Scientist: The target is a phycobilisome protein from Bacillaceae, possibly just one domain of it. Its sequence is MNLLEKEKIVEKLFVRFYEEYPDLERFGENGKKRTKEDINYHFQYMETAYSLLNKKVFHDYIIWLSEVLETRGVGRQLLYINLEWIAQELQVLDETEEIGFFLEILAEGMELIKSSNQGE

The starting binder is an antibody Fv, numbered sequentially along each chain: VH: EVQLQQSGAELVKPGASVKLSCTASGFSSPSASIHWVKQRPEKGLEWIGRIYSYFKTAKYDPKFQDKATITADTSSNTAYLQLSSLTSEDTAVYYCAGGKFFSFAYWGQGTTLTVSS VL: DIQMTQSPASLSASVGETVTITCRASGNIDGKLAWYQQKQGKSPQLLVYNADNLFDGVPSRFSGSGSGTQYSLKINSLQPEDFGSYYCQHTLSLPPTFGGGTKLEIK

The predicted pose of the binder on its target:
């Protein structure tokens, strides 16, 4: 994926998170740094899954991160929203095979988070 | 195994609209895209567009942007192709297809649409 | 958009012969090319993806090759069941356009 497009999406979503979820300020400046890092990690895991043609790379990452965020009191719902917003941004781009792959694993990741909530 | 089952043949008059369906079964992933392909005699295969049923968002070849509307019902694993303002140029076999991203490993059986006075 | 030019438009050959069908892309598609077989009255069937990977269950007498803008499908030792139409398709991006097709007739 083009580095400049990715950086624009990361910055846009970081700003959107703090506008729509102002309670995230309770985690301070370390929370802001982590939020931006997590968005970058979502892209890195998607790119790695694509390069290896292995969806499990992203699925396992999402399962793990979902549990970490729930345990730390951040909530797995914010991860779901993050994936949803990434998918929205990708859908306005010219669609390559890579973008199509990302959209599929984002949907699968969102369903994995949703299933975790229902199984509780 | 993945199977795509399409609705039956249609005979319609010019100017009308029609809605074709494609029901998927045996999916290992709920996120797979469904694509629609038109085939006229002597014209070969033309990609119309695709939908992700999870996001319910469609993209189209520009040639079909004003002709086709693709929708999905996730609860029934069904995608739809609606064709409007039908003319004789819309007489064709319509396939739904999916799998391996843009390399279509699975095809429906096809739906024959005839537009005739 | 990338346009696919396929040749020949029709081909006649005997059982046991080897044939080659070619496909040219209007721009580089980086090996993102699929081949399909369509028998009369039936849906297309995937033969090859990513230029040279045989799809499951496809006989080994079929092979794909090529890179950049030039791609080929080769059928060794033609069998009677190989009669039909063949299509290439680029799979790089939307729209994933098809070639015009090749009608293969067995003598």
């Amino acid at each position: 994926m083009n580095l400049l497009e990715k950086e624009k999406i990361v910055e846009k979503l970081f700003v959107r998170f703090y506008e729509e979820y102002p309670d995230l300020e309770r985690f301070g400046e370390n929370g802001k740094k982590r939020t931006k890092e997590d968005i970058n990690y979502h892209f890195q895991y998607m790119e790695t899954a694509y390069s290896l043609l292995n969806k499990k790379v992203f699925h396992d990452y999402i399962i793990w991160l979902s549990e970490v965020l729930e345990t730390r009191g951040v909530g797995r719902q914010l991860l779901y929203i993050n994936l949803e917003w990434i998918a929205q941004e990708l859908q306005v781009l010219d669609e390559t095979e890579e973008i199509g792959f990302f959209l599929e694993i984002l949907a699968e990741g969102m369903e994995l988070i949703k299933s975790s909530n229902q199984g509780e | 195994e993945v199977q795509l089952q399409q609705s039956g043949a249609e005979l319609v008059k010019p100017g009308a609209s029609v809605k074709l369906s494609c029901t998927a079964s045996g999916f290992s992933s709920p996120s797979a895209s469904i694509h629609w392909v038109k085939q006229r005699p002597e014209k070969g295969l033309e990609w119309i567009g695709r939908i992700y049923s999870y996001f319910k968002t469609a993209k189209y070849d520009p040639k079909f942007q004003d002709k086709a509307t693709i929708t999905a019902d996730t609860s029934s694993n069904t995608a739809y192709l609606q064709l409007s303002s039908l003319t004789s140029e819309d007489t064709a076999v319509y396939y739904c297809a999916g799998g391996k991203f843009f390399s279509f490993a699975y095809w429906g059986q096809g739906t024959t649409l005839t537009v005739s006075s | 958009d990338i346009q696919m030019t396929q040749s020949p438009a029709s081909l006649s050959a005997s059982v046991g012969e080897t044939v080659t069908i070619t496909c040219r892309a209007s721009g580089n598609i980086d090996g993102k090319l699929a081949w399909y077989q369509q028998k009369q009255g039936k849906s297309p069937q995937l033969l090859v993806y990513n230029a040279d990977n045989l799809f499951d269950g496809v006989p080994s007498r079929f092979s794909g090759s090529g890179s950049g803008t030039q791609y080929s499908l080769k059928i060794n030792s033609l069998q009677p069941e190989d009669f039909g139409s063949y299509y290439c398709q680029h799979t790089l991006s939307l729209p994933p356009t098809f070639g015009g097709g090749t009608k293969l007739e067995i003598k």

Where does it sit?

Colleague: Against the target's helices, around A87, L103 and A107, and over a loop carrying its E95. All structures and binding effects here are computed rather than measured.

Scientist: Heavy Y54, in CDR-H2, hydrogen-bonds to target Y80 and rests on A107 and M110. Is Y54F an upgrade?

Colleague: Yes, a predicted upgrade, and it is kept. The hydrogen bond goes, but the ring retains target A107 and M110 and adds E111. This largely nonpolar spot probably suits a plain ring.

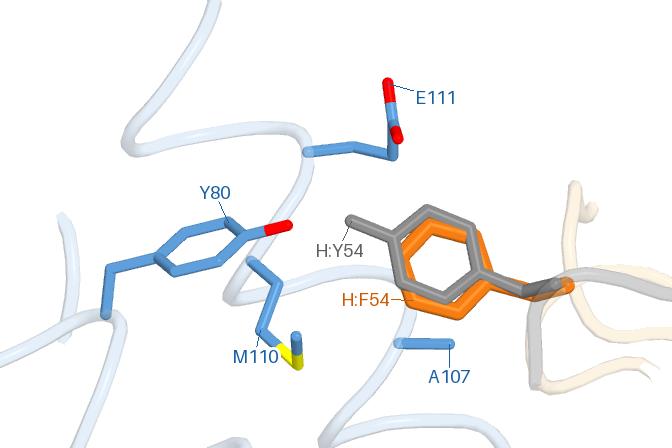
Heavy Y54F beside target Y80, A107, M110 and E111, with the old side chain gray, the new one orange and target residues blue. Throughout, dashed lines are the polar contacts of just the one model drawn; only those that persist from model to model count as bonds in the text.

Scientist: Neighboring heavy F55 lies against target A87, L103 and A107. Does F55D strengthen binding?

Colleague: No, predicted binding weakens sharply. Aspartate trades that packing for a hydrogen bond to target Q91, likely poor compensation for leaving a hydrophobic patch uncovered.

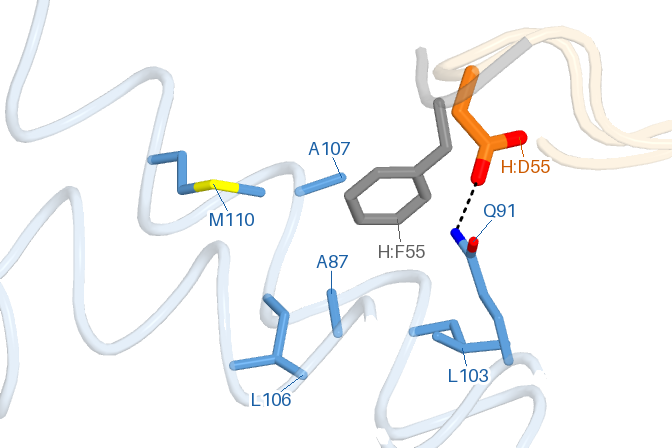
Heavy F55D with target A87, Q91, L103 and A107.

Scientist: Take heavy S29T/F101S with light L92I/L94R. Heavy S29 bonds to target E108, and heavy F101 covers E97, G100, F101 and E104. Light L92 and L94 make backbone bonds to target E97 and E95. How does this variant compare?

Colleague: It is predicted to bind far worse. Heavy S101 only grazes the target, and both backbone bonds vanish. Light R94 gains a salt bridge to target E95 while heavy K59 loses its own. These losses may all contribute, but no single change can be blamed.

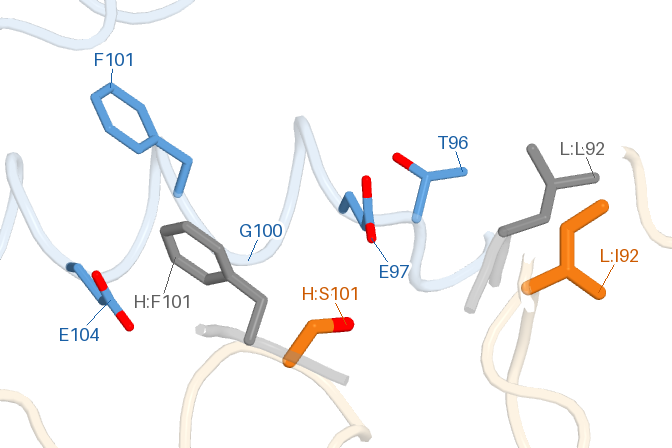
Heavy F101S and light L92I with target T96, E97, G100, F101 and E104.

Scientist: Heavy K59 forms that salt bridge and bonds to the backbone of target Q91 and L93. Is binding better after K59T, or not?

Colleague: It's predicted to be worse. Threonine makes no lasting contact, presumably lacking both the reach and the positive charge.

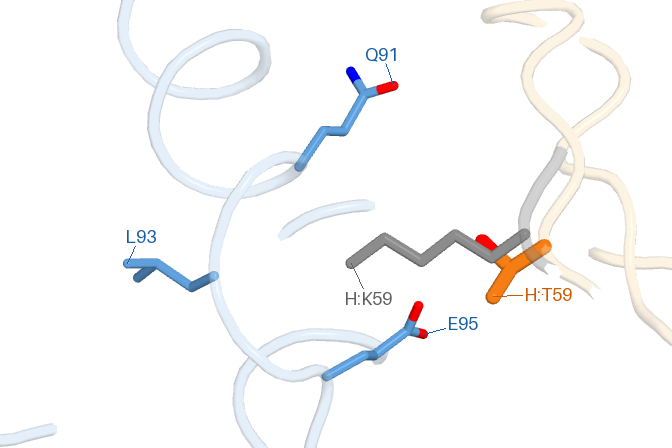
Heavy K59T with target Q91, L93 and E95.

Scientist: Heavy Y52 hydrogen-bonds to target E95 and leans on L103. Is Y52F an upgrade?

Colleague: More of a sidegrade in the predictions, so it isn't kept. Phenylalanine loses the bond but lies against target G100, L103 and E104, suggesting the hydroxyl is dispensable.

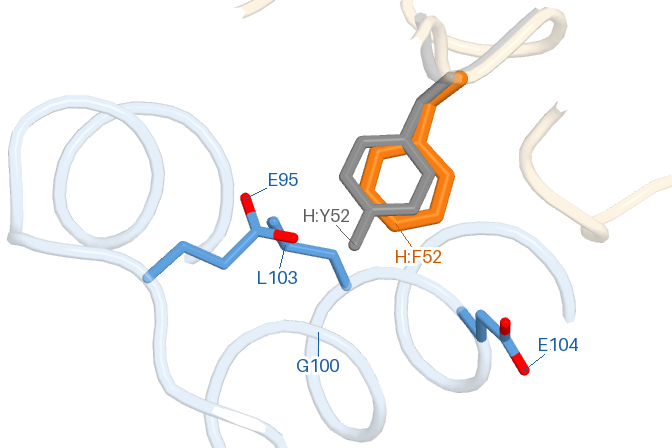
Heavy Y52F with target E95, G100, L103 and E104.

Scientist: Back to heavy F55, on target A87, L103 and A107. Does F55L give stronger binding?

Colleague: No, modelled binding weakens. Leucine touches target A87, A107 and M110, while heavy S29 and S31 lose hydrogen bonds. Hydrophobicity alone seems insufficient; the broad ring probably fits better.

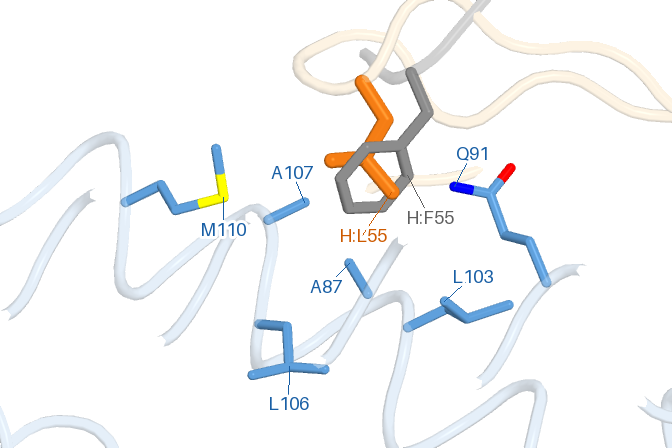
Heavy F55L with target A87, L103, A107 and M110.

Scientist: Heavy F101, in CDR-H3, covers target E97, G100, F101 and E104. How does the binder fare following F101V?

Colleague: It is predicted to bind better and becomes the best design so far. Valine keeps all but E104, and light K32 gains a hydrogen bond to target Y50, though heavy S29 and S31 lose theirs. A compact nonpolar group may let the surrounding loops settle more comfortably.

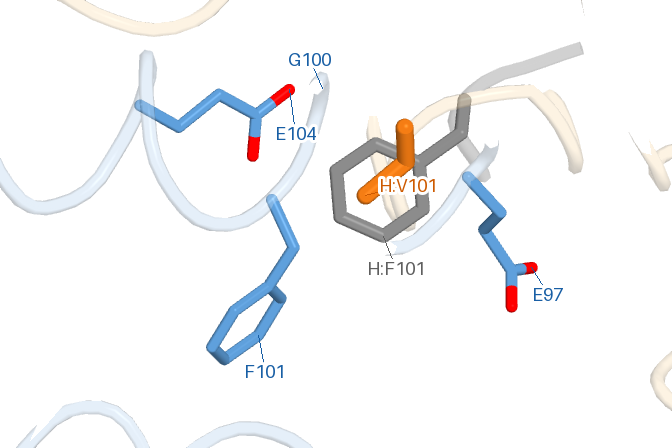
Heavy F101V with target E97, G100, F101 and E104.

Scientist: Heavy S31, in CDR-H1, now just brushes target A107 and E108. Is binding better after S31N?

Colleague: Not better; essentially unchanged in the model, so serine stays. Asparagine rests on target A107, apparently too marginal a contact to matter.

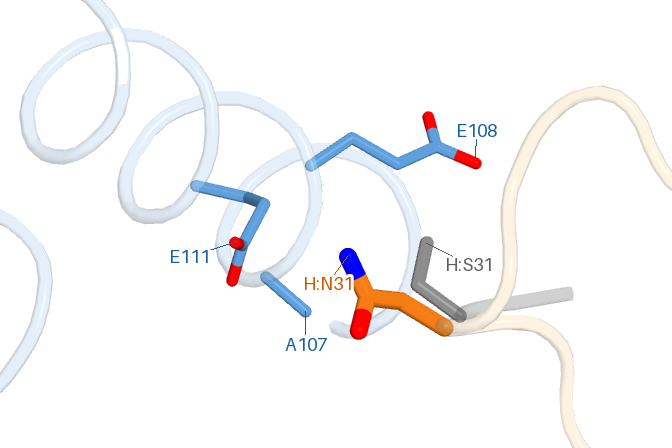
Heavy S31N with target A107, E108 and E111.

Scientist: Consider heavy S29T/S33I with light N50D/L92V. Heavy S33 hydrogen-bonds to target E104 and light L92 to the E97 backbone. Heavy S29 skims target E108 and E111, and light N50 skims L53 and E97. An upgrade?

Colleague: No, a predicted downgrade. Heavy T29 bonds to target E108, but the other three new residues make no stable contact. The lost hydrogen bonds, or extra negative charge near an acidic surface, could be responsible; the effects can't be separated.

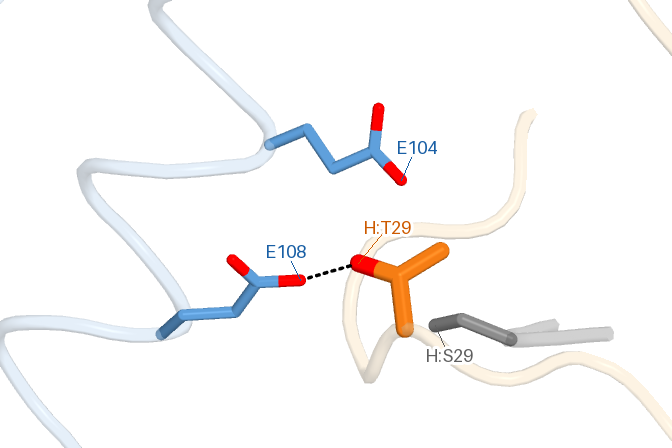
Heavy S29T with target E104 and E108, the old binder laid onto the new pose.

Scientist: Heavy F102 lies along target E95, T96 and E97. Does F102Y bring stronger binding?

Colleague: No, computed binding matches the best design so far, which stays. Tyrosine adds hydrogen bonds to target E95 and the T96 backbone, but heavy Y52 loses its bond to E95, so the effects may cancel.

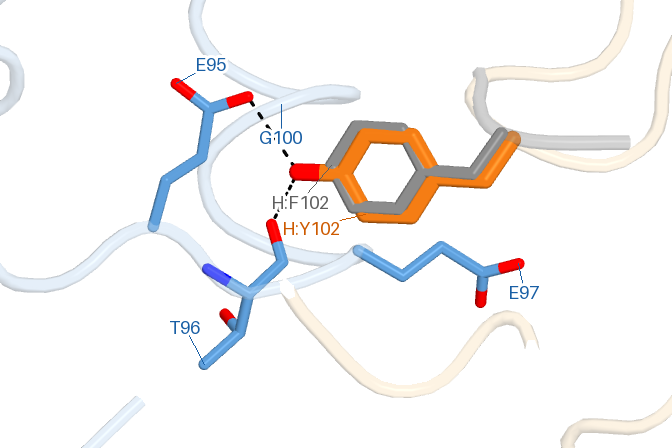
Heavy F102Y with target E95, T96, E97 and G100.

Scientist: And how does heavy F102H compare, replacing that same ring on the loop?

Colleague: It is expected to bind comparably and isn't kept. Histidine bonds to target E95 and touches T96, while heavy K59 loses its salt bridge. Again, E95 seems merely to swap partners.

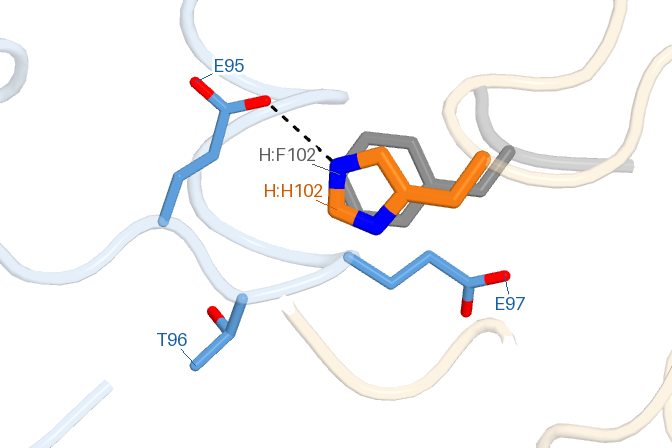
Heavy F102H with target E95, T96 and E97.

Scientist: Now heavy S31P/Y52I with light N53S/L92H. Heavy S31 grazes the target, and heavy Y52 bonds to target E95 and the G100 backbone while touching L103. Light N53 has no regular contact, and light L92 bonds to the target E97 backbone. Better, or not?

Colleague: Better, the model says, and all four are carried forward. Heavy I52 retains only target L103, light H92 keeps the backbone bond, and heavy P31 and light S53 have no persistent contacts. The contacts don't explain the gain, and no change can be singled out.

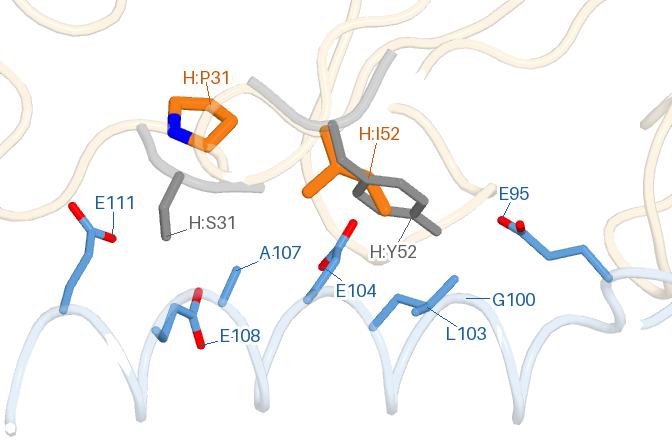
Heavy Y52I/S31P with target E95, G100, L103, E104, A107 and E108.

Scientist: Heavy T57 touches and hydrogen-bonds to target Q91. Is T57H an upgrade?

Colleague: A predicted sidegrade, so threonine stays. Histidine rests on target Q91 without the bond, which suggests that contact alone suffices.

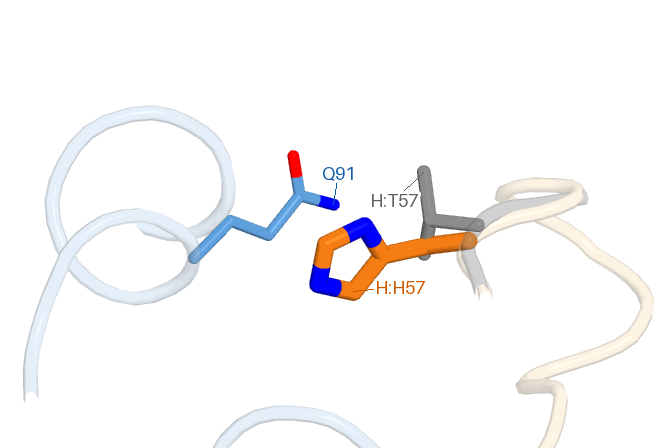
Heavy T57H with target Q91.

Scientist: Heavy S33 hydrogen-bonds to target E104. Does S33Y strengthen binding?

Colleague: No, predicted binding weakens, even though tyrosine bonds to target E95 and the G100 backbone and presses on E104. Serine's bond to E104 is lost, as it is with isoleucine, so a small polar residue probably fits best.

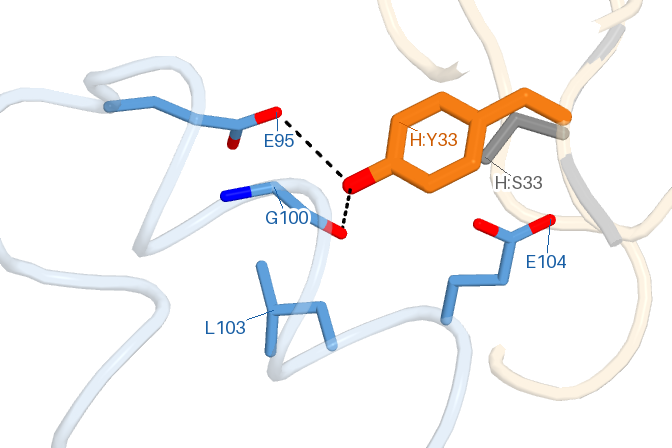
Heavy S33Y with target E95, G100, L103 and E104.

Scientist: Heavy F102 still lines target E95, T96 and E97. How does F102P compare?

Colleague: It binds comparably in the model and isn't adopted. Proline meets target L53 and E97, and light T91 gains a bond to E97, while heavy T57 and V101 lose contacts. Evidently the interface can adjust without an aromatic ring here.

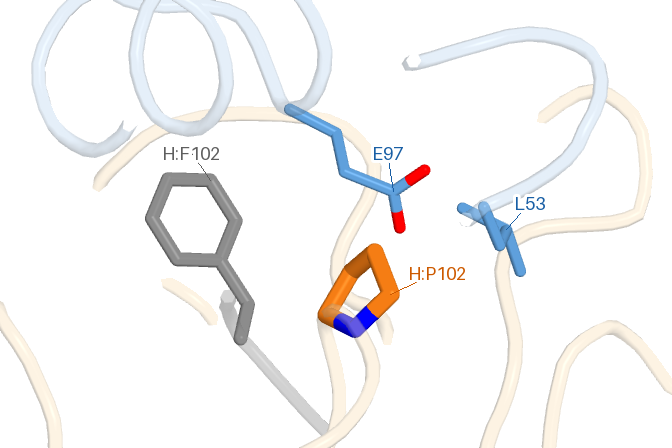
Heavy F102P with target L53 and E97, the old binder laid onto the new pose.

Scientist: Heavy F55 now covers target A87, L106, A107 and M110. Is binding better after F55Q?

Colleague: It's predicted to be worse. Glutamine touches only target Q91, and heavy T57 and K59 each lose a contact. Like aspartate, it seems too polar for this patch.

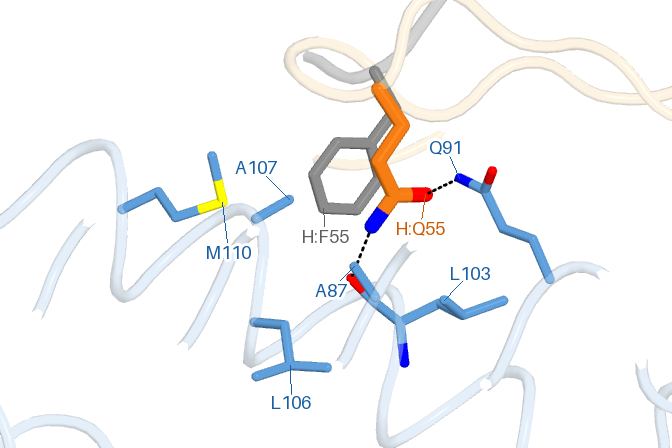
Heavy F55Q with target A87, Q91, L106, A107 and M110.

Scientist: Which design is best overall?

Colleague: The one with heavy S31P/Y52I/Y54F/F101V and light N53S/L92H. It is predicted to bind far better than the start, with a confidently modelled interface: VH: EVQLQQSGAELVKPGASVKLSCTASGFSSPPASIHWVKQRPEKGLEWIGRIISFFKTAKYDPKFQDKATITADTSSNTAYLQLSSLTSEDTAVYYCAGGKVFSFAYWGQGTTLTVSS VL: DIQMTQSPASLSASVGETVTITCRASGNIDGKLAWYQQKQGKSPQLLVYNADSLFDGVPSRFSGSGSGTQYSLKINSLQPEDFGSYYCQHTHSLPPTFGGGTKLEIK

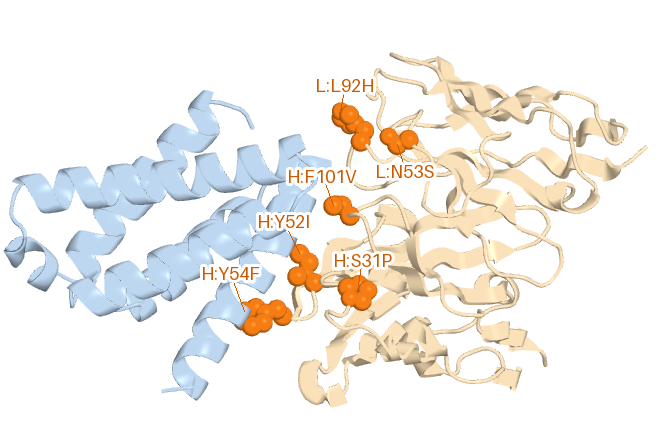
The whole final complex, with the target pale blue, the binder pale orange and side chains that differ from the start as orange spheres.

Scientist: So what does this target want from a binder?

Colleague: The predictions favor nonpolar cover for its helices: phenylalanines at heavy 54 and 55 around target A107 and M110, and a compact valine at heavy 101. Its acidic residues are met by heavy R50 and K59 at E95, light K32 at E97, and the small heavy S33 at E104. Light 92 and 94 hold the target's loop through backbone bonds. Heavy 31, 52, 57 and 102 tolerate some variety.

The predictions argue against polar residues or leucine at heavy 55, bulk at heavy 33, and giving up the lysine at heavy 59. Extra hydrogen bonds do not by themselves improve predicted binding.